# Replacing side chains in a minibinder against EngB

The site on EngB, a probable bacterial GTP-binding protein, posed a problem of mixed chemistry. Aromatic and aliphatic side chains lay among acidic residues, basic residues and exposed loop backbone. A binder had to cover the oily surfaces without stranding the polar groups beside them.

Target sequence: MKGEYVNSPFFVMRNLRFSDMLQIKEVTFVKSITSVKHRPKPLLPEFSFAGRSNVGKSSLINCLLNRNRLAKVSKSPGKTQTLNYFLVNQQFFLVDLPGYGFARVPPAEQNRWKRMIENYLINNKSLCMLYVLVDALVGPKKNDFQLFEWLQFEEIPYQLILTKTDRIGRQKQQQRAVELRQLLNLNNVDSRVILFSSKTKAGRQELLNHMAECLTICKTYKDAFF

Starting binder, 89 residues: MDRDDEVEAARIIIRANKEYFLESDDRGLRIFGFFLRRAFRRAIRDGDDDQLLIMAERLIAHNGGITRERLAGVRLTPRIRRVIRELLR

Folding the sequences together gives this model.
Amino acid sequence: MKGEYVNSPFFVMRNLRFSDMLQIKEVTFVKSITSVKHRPKPLLPEFSFAGRSNVGKSSLINCLLNRNRLAKVSKSPGKTQTLNYFLVNQQFFLVDLPGYGFARVPPAEQNRWKRMIENYLINNKSLCMLYVLVDALVGPKKNDFQLFEWLQFEEIPYQLILTKTDRIGRQKQQQRAVELRQLLNLNNVDSRVILFSSKTKAGRQELLNHMAECLTICKTYKDAFF
Amino acid sequence: MDRDDEVEAARIIIRANKEYFLESDDRGLRIFGFFLRRAFRRAIRDGDDDQLLIMAERLIAHNGGITRERLAGVRLTPRIRRVIRELLR
């Protein structure tokens, strides 16, 4: 079927994945919001990052954007949780979602965090891809499975990233990735899990390439089809 | 052409394309398939028939050959088959 639609925009999309690498040239913090009605204008494609608190999300974002302390690494339970918007290359937003699964947070506060994430995701026409982070050593926990189940029910596309992969050997990394793939019959966009280490930068280019493919689709076809 | 029939035809066209893209071994095509599936769900949930018609029109324009191929074996009423044939013309 490959050559059947040589002049099709879908054929062009296949070829672009080898020629247009995403490079991070400019990054600007835009704002922190607690309600989706305060999203930055004008709307741009959004790449969002989610995961349990302490999964390494802020370290991954800083590594990905090649910046120090741009996304704060915070472990303070009870602090107001926000959606943090970063403008990248004047072309898209990176959205740092609040971490979940704090052990000693009251149930009402946990529910507010869930509602914020759900409200952000369920009606967000700007969402280009959700990246869900799981610690490679620790593995997925109950709150991760609750998120996966909800994403499946709402048919929200997402891509898994295993973080802190430098903490386990390569064979164990692959075993963990296979386990996750088998557990998740899914809206996971790629059957492979991205293996990432902020310490070694392993997986950084793969994640950038994945984002570039998603960005091309969002910029080229989303408004035309959606 | 009856608008209710056009909307039914549009749903069938979108579903066939959704399955085609999601089954692809090409990552970019699968990513598009996930966007298409989500947009389809939203349009149905919101009762947005105009959006369904626009999506189907775009898929025919850009993927008409695959659309015809995928629908050739699908059981359709004569009325809906006629509507789809007209849309694919």

All structures and binding effects here were computed, and would need experiments to confirm them. Every replacement was made in the binder, whose second and third helices supplied most of the contacts. Each variant was built on and compared with the reference, meaning the best design up to that point.

## Valine in place of Arg30, tyrosine in place of Phe34 and Ala39, valine in place of Glu69

In the second helix, Phe34 rested on target Pro157, Asn187 and Val189. Arg30 grazed target Val189 and Asp190, and Ala39 grazed target Phe226. Glu69, in the third helix, had no lasting partner.

Together, these replacements caused a large predicted loss. The variant could not be placed reliably on the target, so no new contacts could be read and no single replacement blamed.

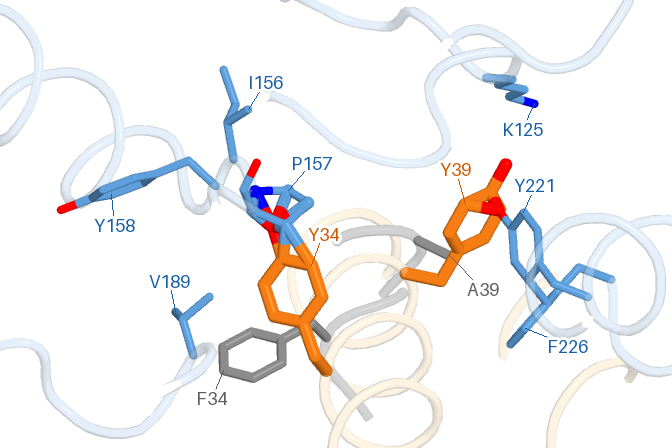
Tyrosine in place of Phe34 and Ala39 near target Pro157, Val189, Tyr221 and Phe226, with old side chains gray, new ones orange and target residues blue. Only one of the repeated predictions is pictured each time, with dashes for its possible hydrogen bonds; the discussion ignores those that don't recur across predictions.

## Tyrosine in place of Arg27, leucine in place of Ile31, methionine in place of Phe35, histidine in place of Arg45

Arg27 formed salt bridges with target Asp190 and Glu213. Ile31 lay against target Val189 and Ile217, and Phe35 against target Cys128, Ile217 and Cys218. Arg45 only skimmed the surface.

The modelled interaction got weaker. Tyr27 hydrogen-bonded to target His210, Leu31 and Met35 found hydrophobic partners, and His45 held no contact. Losing the salt bridges may have mattered, but the four replacements were not separated.

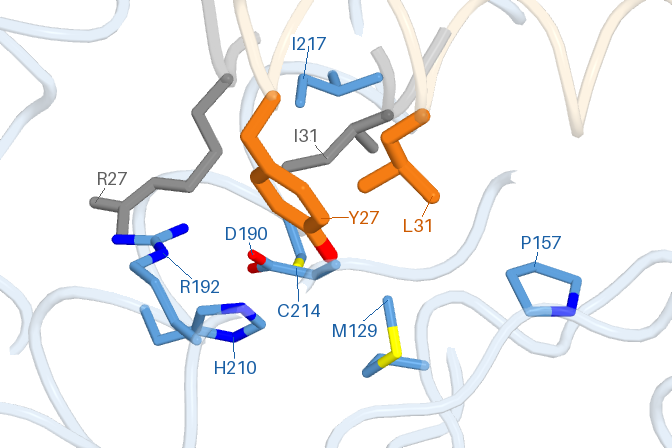
Tyrosine in place of Arg27 and leucine in place of Ile31, near target Pro157, Asp190, His210 and Ile217.

## Leucine in place of Phe35

This time the ring that met target Cys128, Ile217 and Cys218 was replaced on its own. Predicted binding was stronger, and the variant became the reference.

The binder shifted, bringing Leu35 against target Ile217, Phe225 and Phe226, while binder Leu36 and Ala39 also reached target Phe225. A smaller, still hydrophobic side chain probably let the second helix settle against the target's aromatic C-terminal end.

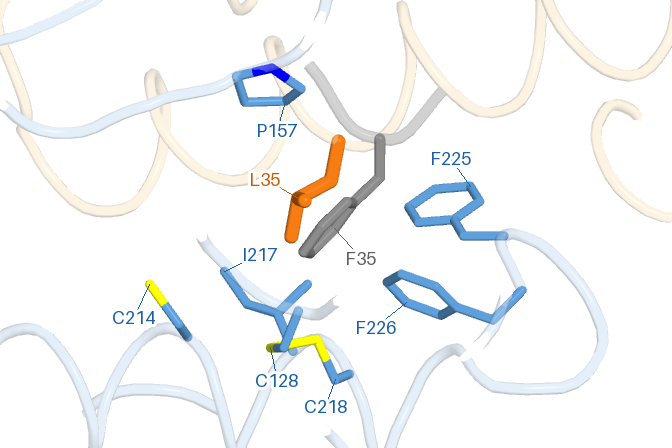
Leucine in place of Phe35, among target Cys128, Ile217, Cys218, Phe225 and Phe226.

## Glutamine in place of Arg45

Arg45, in the second helix, merely brushed target Ile122. Its replacement was predicted to be neutral and was not kept. Gln45 had no lasting partner, suggesting that this peripheral position contributed little.

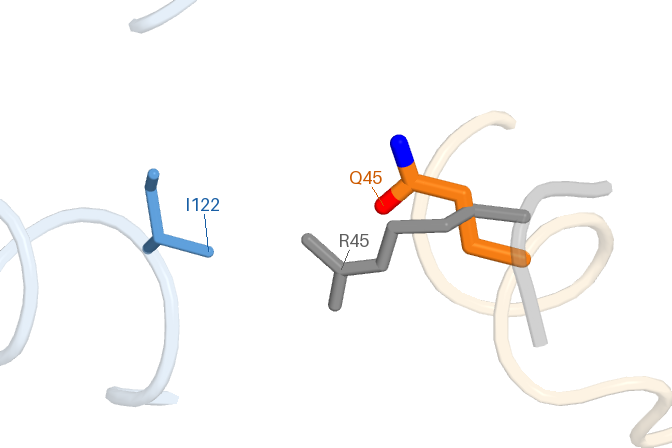
Glutamine in place of Arg45, near target Ile122.

## Valine in place of Ala39

The methyl group of Ala39 sat against target Phe225. Valine was predicted to weaken binding greatly, and the alanine stayed.

Val39 met target Tyr221 and Phe226, but the binder moved. Its Leu36 left target Phe225, and its Arg42 lost a hydrogen bond to that residue's backbone. Valine branches right beside the main chain, and the helix probably lay too close to the target to accommodate it.

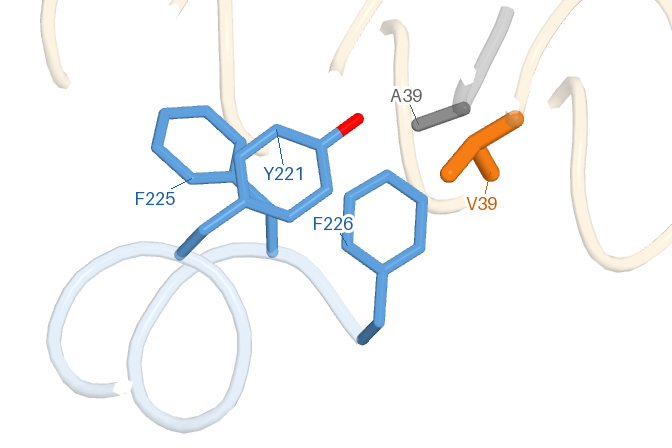
Valine in place of Ala39, near target Tyr221, Phe225 and Phe226.

## Alanine in place of Phe34, glycine in place of Ala39, arginine in place of Gln51, histidine in place of Ile54

Phe34 covered target Pro157 and Val189, and Ala39 touched target Phe225. In the third helix, Gln51 hydrogen-bonded to the backbone of target Asp223 and Ala224, which Ile54 only grazed.

The combination was predicted to be beneficial, and all four replacements entered the reference. Ala34 still met target Pro157, Arg51 bonded to the backbone of target Lys222 and Asp223, and Gly39 and His54 made only glancing contact. Less bulk on the second helix may have eased the fit, although no replacement could be credited individually.

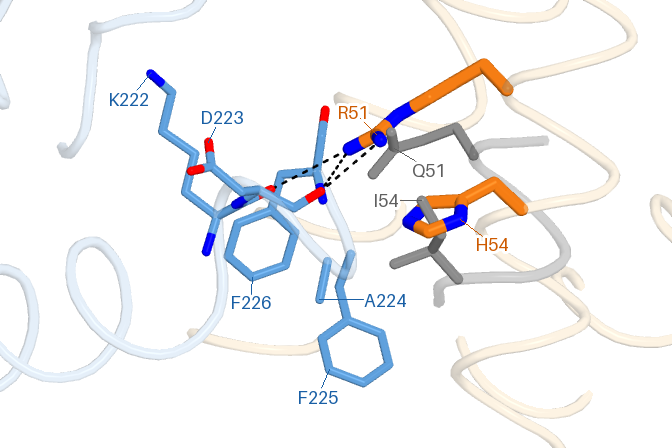
Arginine in place of Gln51 and histidine in place of Ile54, beside target Lys222 through Phe226.

## Lysine in place of Arg51

Arg51 donated hydrogen bonds to the backbone of target Lys222 and Asp223. With lysine, predicted binding was essentially unchanged, so arginine remained. Lys51 kept only the bond to Asp223, which implied that the bond to Lys222 was worth little.

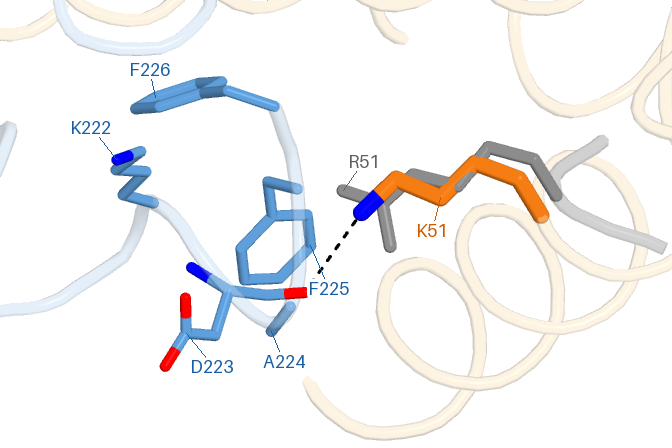
Lysine in place of Arg51, near target Lys222 and Asp223.

## Isoleucine in place of Leu59

Leu59 reached from the third helix to target Phe225. Its isomer brought a predicted loss and was dropped.

Ile59 had no stable target contact, and binder Phe32 left target Ile217 and Phe226. Since both side chains are hydrophobic and equal in size, shape was the likely cause: isoleucine branches nearer the backbone than leucine does.

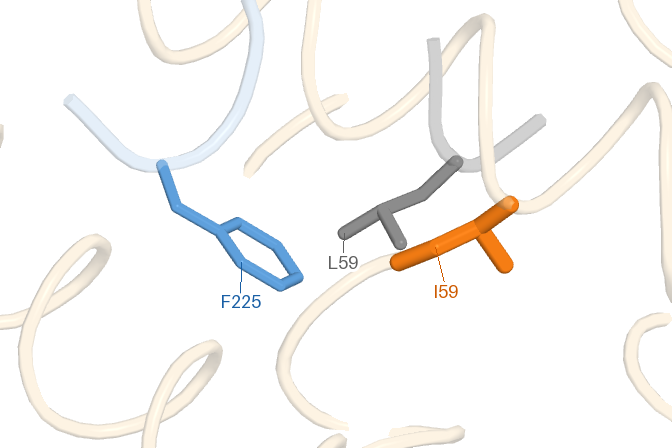
Isoleucine in place of Leu59, near target Phe225.

## Methionine in place of Arg38

From the second helix, Arg38 hydrogen-bonded to the backbone of target Leu121, Asn124 and Leu127, and leaned on target Leu127 and Pro157. Methionine made no real difference to predicted binding and was not adopted.

Met38 lay against target Ile156 and Pro157, while binder Arg42 picked up the backbone of target Leu121, Ile122 and Asn124. This neighboring arginine may have compensated for the lost bonds.

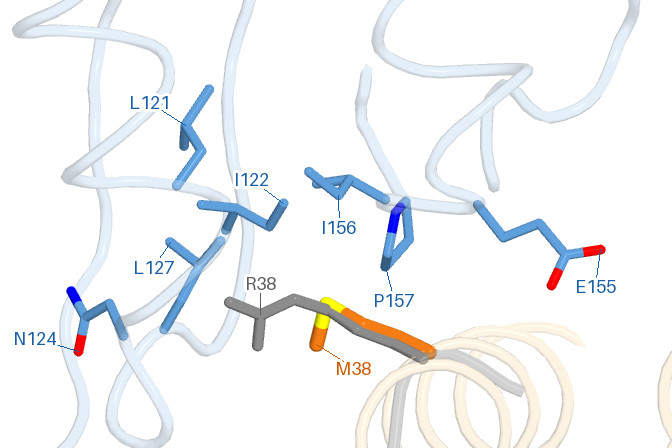
Methionine in place of Arg38, near target Leu121, Asn124, Leu127, Ile156 and Pro157.

## Aspartate in place of Arg41

Arg41, also in the second helix, formed salt bridges with target Glu154 and Glu155 and hydrogen bonds to the backbone of target Phe153 and Glu154. The modelled interaction got much weaker, and arginine was retained.

Asp41 made none of these bonds and put a negative charge beside target Glu155. Repulsion probably compounded the loss of a long hydrogen-bond donor.

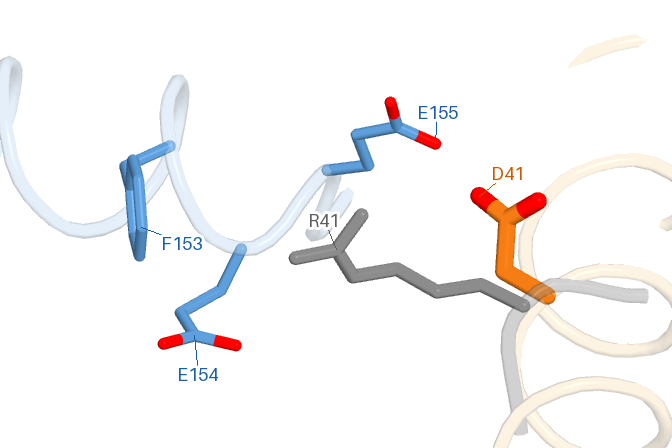
Aspartate in place of Arg41, facing target Phe153, Glu154 and Glu155.

## Leucine in place of Arg51

Arg51 still bonded to the backbone of target Lys222 and Asp223. Leucine gave a predicted gain and was carried into the reference.

Leu51 settled on target Phe226. Binder Phe32 and Leu35 left that ring, Phe32 gaining target Thr220 and Leu35 gaining target Ile217 and Cys218. Hydrophobic cover for the terminal ring apparently offered more than the backbone bonds of arginine or lysine, perhaps because water competes for such exposed bonds.

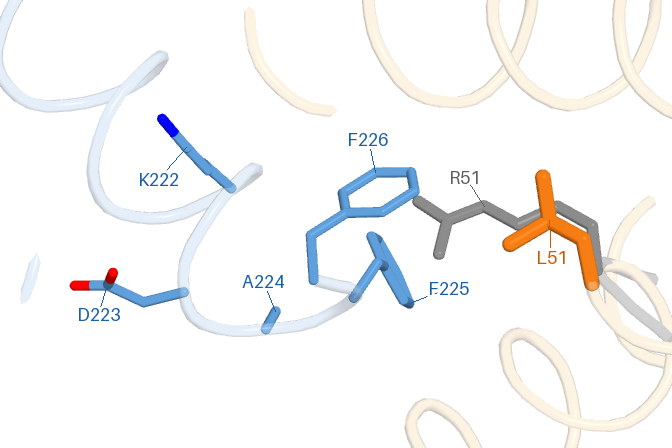
Leucine in place of Arg51, near target Lys222, Asp223 and Phe226.

## Lysine in place of Phe21

Phe21, in the first helix, lay against target Phe10. Lysine was predicted to be strongly deleterious and was discarded.

Lys21 found no lasting partner, and binder Leu35 lost target Ile217. A flexible, charged chain was probably a poor substitute for a ring that shielded another ring from water.

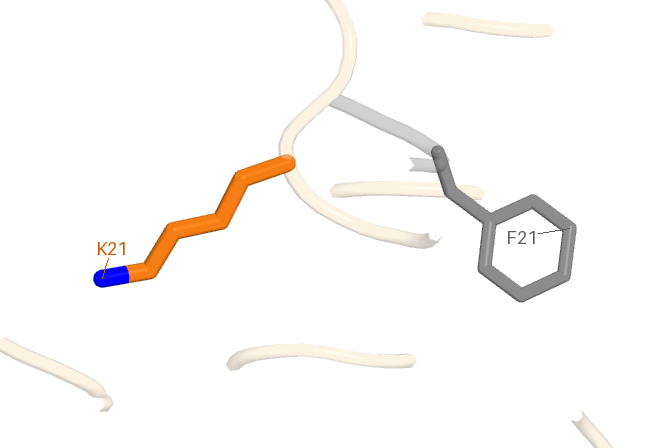
Lysine in place of Phe21, with the old binder overlaid on the new pose and no target residue near enough to draw.

## Glutamine in place of Phe21

The ring touching target Phe10 was next exchanged for an uncharged amide. Predicted binding was far weaker, so phenylalanine stayed.

Gln21 also failed to hold the target, and the backbone of binder Gly28 lost its hydrogen bond to target Glu213, as it had with lysine. The shared problem therefore seemed to be the missing ring, more than any added charge.

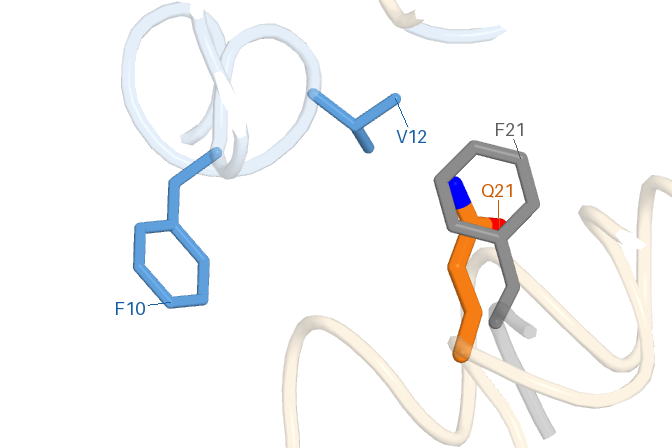
Glutamine in place of Phe21, near target Phe10 and Val12.

## Phenylalanine in place of Arg58

Arg58, in the third helix, lay along target Ala224 and Phe225 and bonded to the backbone of Ala224. The predicted effect was neutral, leaving the reference as it was.

Phe58 kept both neighbors and added target Pro9 and Phe10. However, the hydrogen bond disappeared and binder Phe32 left target Phe10, so gains and losses may have cancelled.

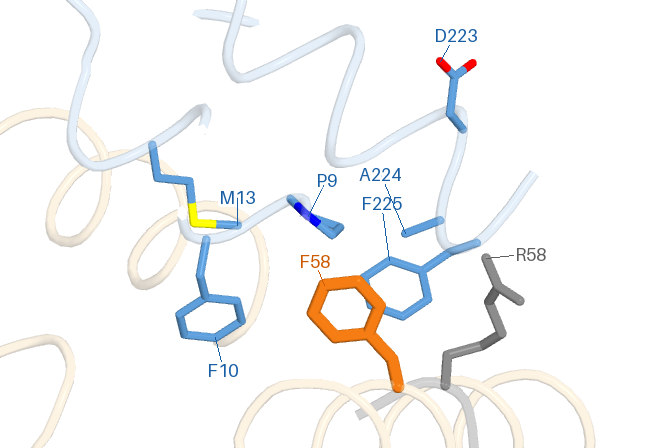
Phenylalanine in place of Arg58, among target Pro9, Phe10, Ala224 and Phe225.

## Methionine in place of Phe21, histidine in place of Arg30, phenylalanine in place of Arg38, aspartate in place of Glu69

Phe21 touched target Phe10. Arg30 bonded to the backbone of target Val189, and Arg38 to that of target Leu121, Asn124 and Leu127. Glu69 sat near the like charge of target Glu4.

A large predicted loss ruled this variant out. The binder shifted, leaving Met21 and Asp69 without partners, His30 grazing target Val189 and Ser191, and Phe38 on target Ile156 and Pro157. The earlier results made removal of Phe21 a plausible contributor, though its share was unknown.

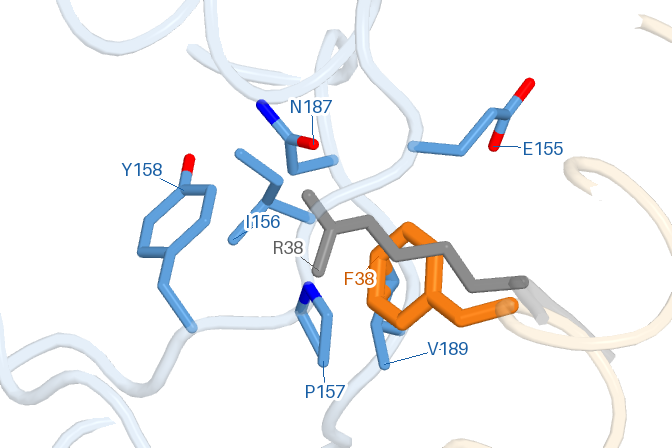
Phenylalanine in place of Arg38 near target Ile156 and Pro157, with the old binder overlaid on the new pose.

## Asparagine in place of Gly39

Gly39 made only faint contact with target Tyr221. Asparagine was predicted to weaken binding and was not kept.

Asn39 pressed on that tyrosine and hydrogen-bonded to it, but binder Leu35 lost both its own backbone bond to the tyrosine and its contact with target Ile217. As with valine, extra bulk here seemed to disturb the neighbors.

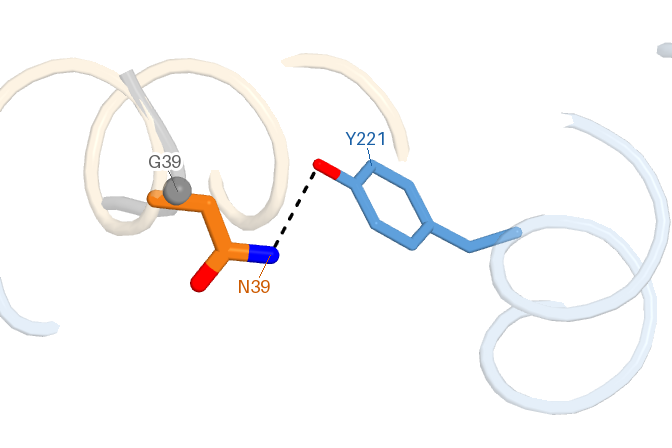
Asparagine in place of Gly39, beside target Tyr221.

## Methionine in place of Arg89

Arg89, at the binder's C-terminus, had no stable contact with the target. The modelled interaction held level, and the reference stood. Met89 was equally uninvolved, as suited a position outside the interface.

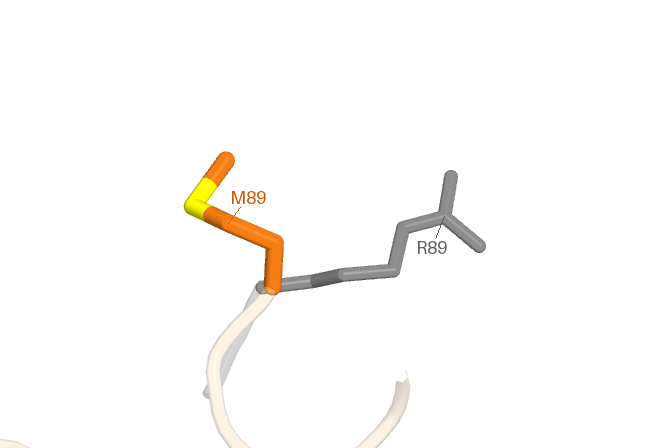
Methionine in place of Arg89, with no target residue near enough to draw.

## Methionine in place of Tyr20, glutamine in place of Leu36, lysine in place of Arg41, tyrosine in place of Gly65

Leu36 lay against target Tyr221 and Phe225. Arg41 paired with target Glu154 and bonded to the backbone of target Phe153 and Glu154. Tyr20 and Gly65 had no lasting partners.

Predicted binding was much weaker, and the variant was set aside. Gln36 kept only target Phe225. Lys41 kept the bond to target Phe153 but lost the salt bridge, despite its positive charge. Met20 and Tyr65 engaged nothing. The replacements at 36 and 41 were the likelier causes, but neither was tested alone.

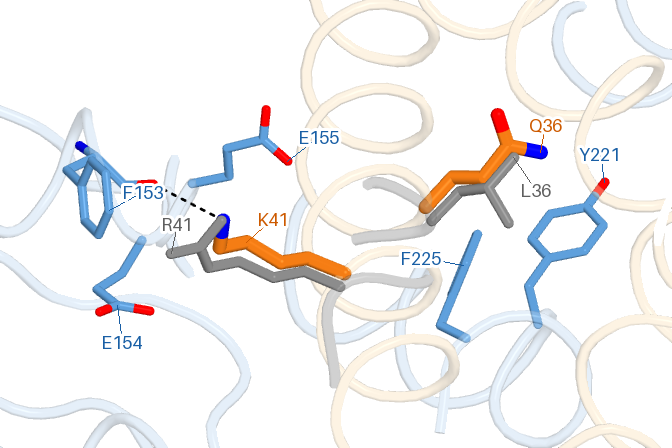
Lysine in place of Arg41 and glutamine in place of Leu36, near target Phe153, Glu154, Glu155, Tyr221 and Phe225.

## What the predictions favored at this site

The best design overall was the reference that acquired Leu51. It carried alanine in place of Phe34, leucine in place of Phe35, glycine in place of Ala39, leucine in place of Gln51 and histidine in place of Ile54. Its interface was modelled with confidence, and its predicted binding was far stronger than that of the starting binder.

Final sequence: MDRDDEVEAARIIIRANKEYFLESDDRGLRIFGALLRRGFRRAIRDGDDDLLLHMAERLIAHNGGITRERLAGVRLTPRIRRVIRELLR

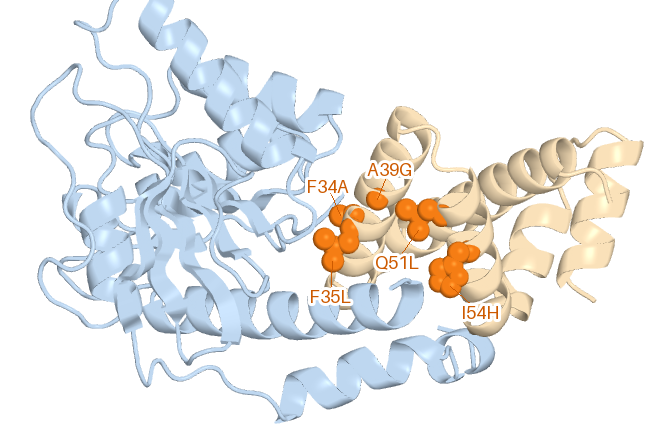
The whole final complex, with the target pale blue, the binder pale orange and side chains that differ from the start as orange spheres.

The predictions favored a closely fitted hydrophobic center. Binder Ile31, Phe32, Leu35 and Leu36 covered the target surface around Ile217 and Tyr221, while binder Leu51, Met55 and Leu59 met target Phe225 or Phe226. Single replacements supported leucine at binder positions 35, 51 and 59, a ring at 21 against target Phe10, and minimal bulk at 39.

At the polar edges, the predictions favored arginine at binder position 41, facing target Glu154 and Glu155. Binder Arg27 also paired with target Asp190 and Glu213, although it was never replaced alone. Binder positions 38, 45, 58 and 89 each tolerated a change.

The choices to avoid, on these predictions, were a polar side chain at binder position 21, an acid at 41, isoleucine at 59, and anything larger than alanine at 39, even when it offered a new hydrogen bond.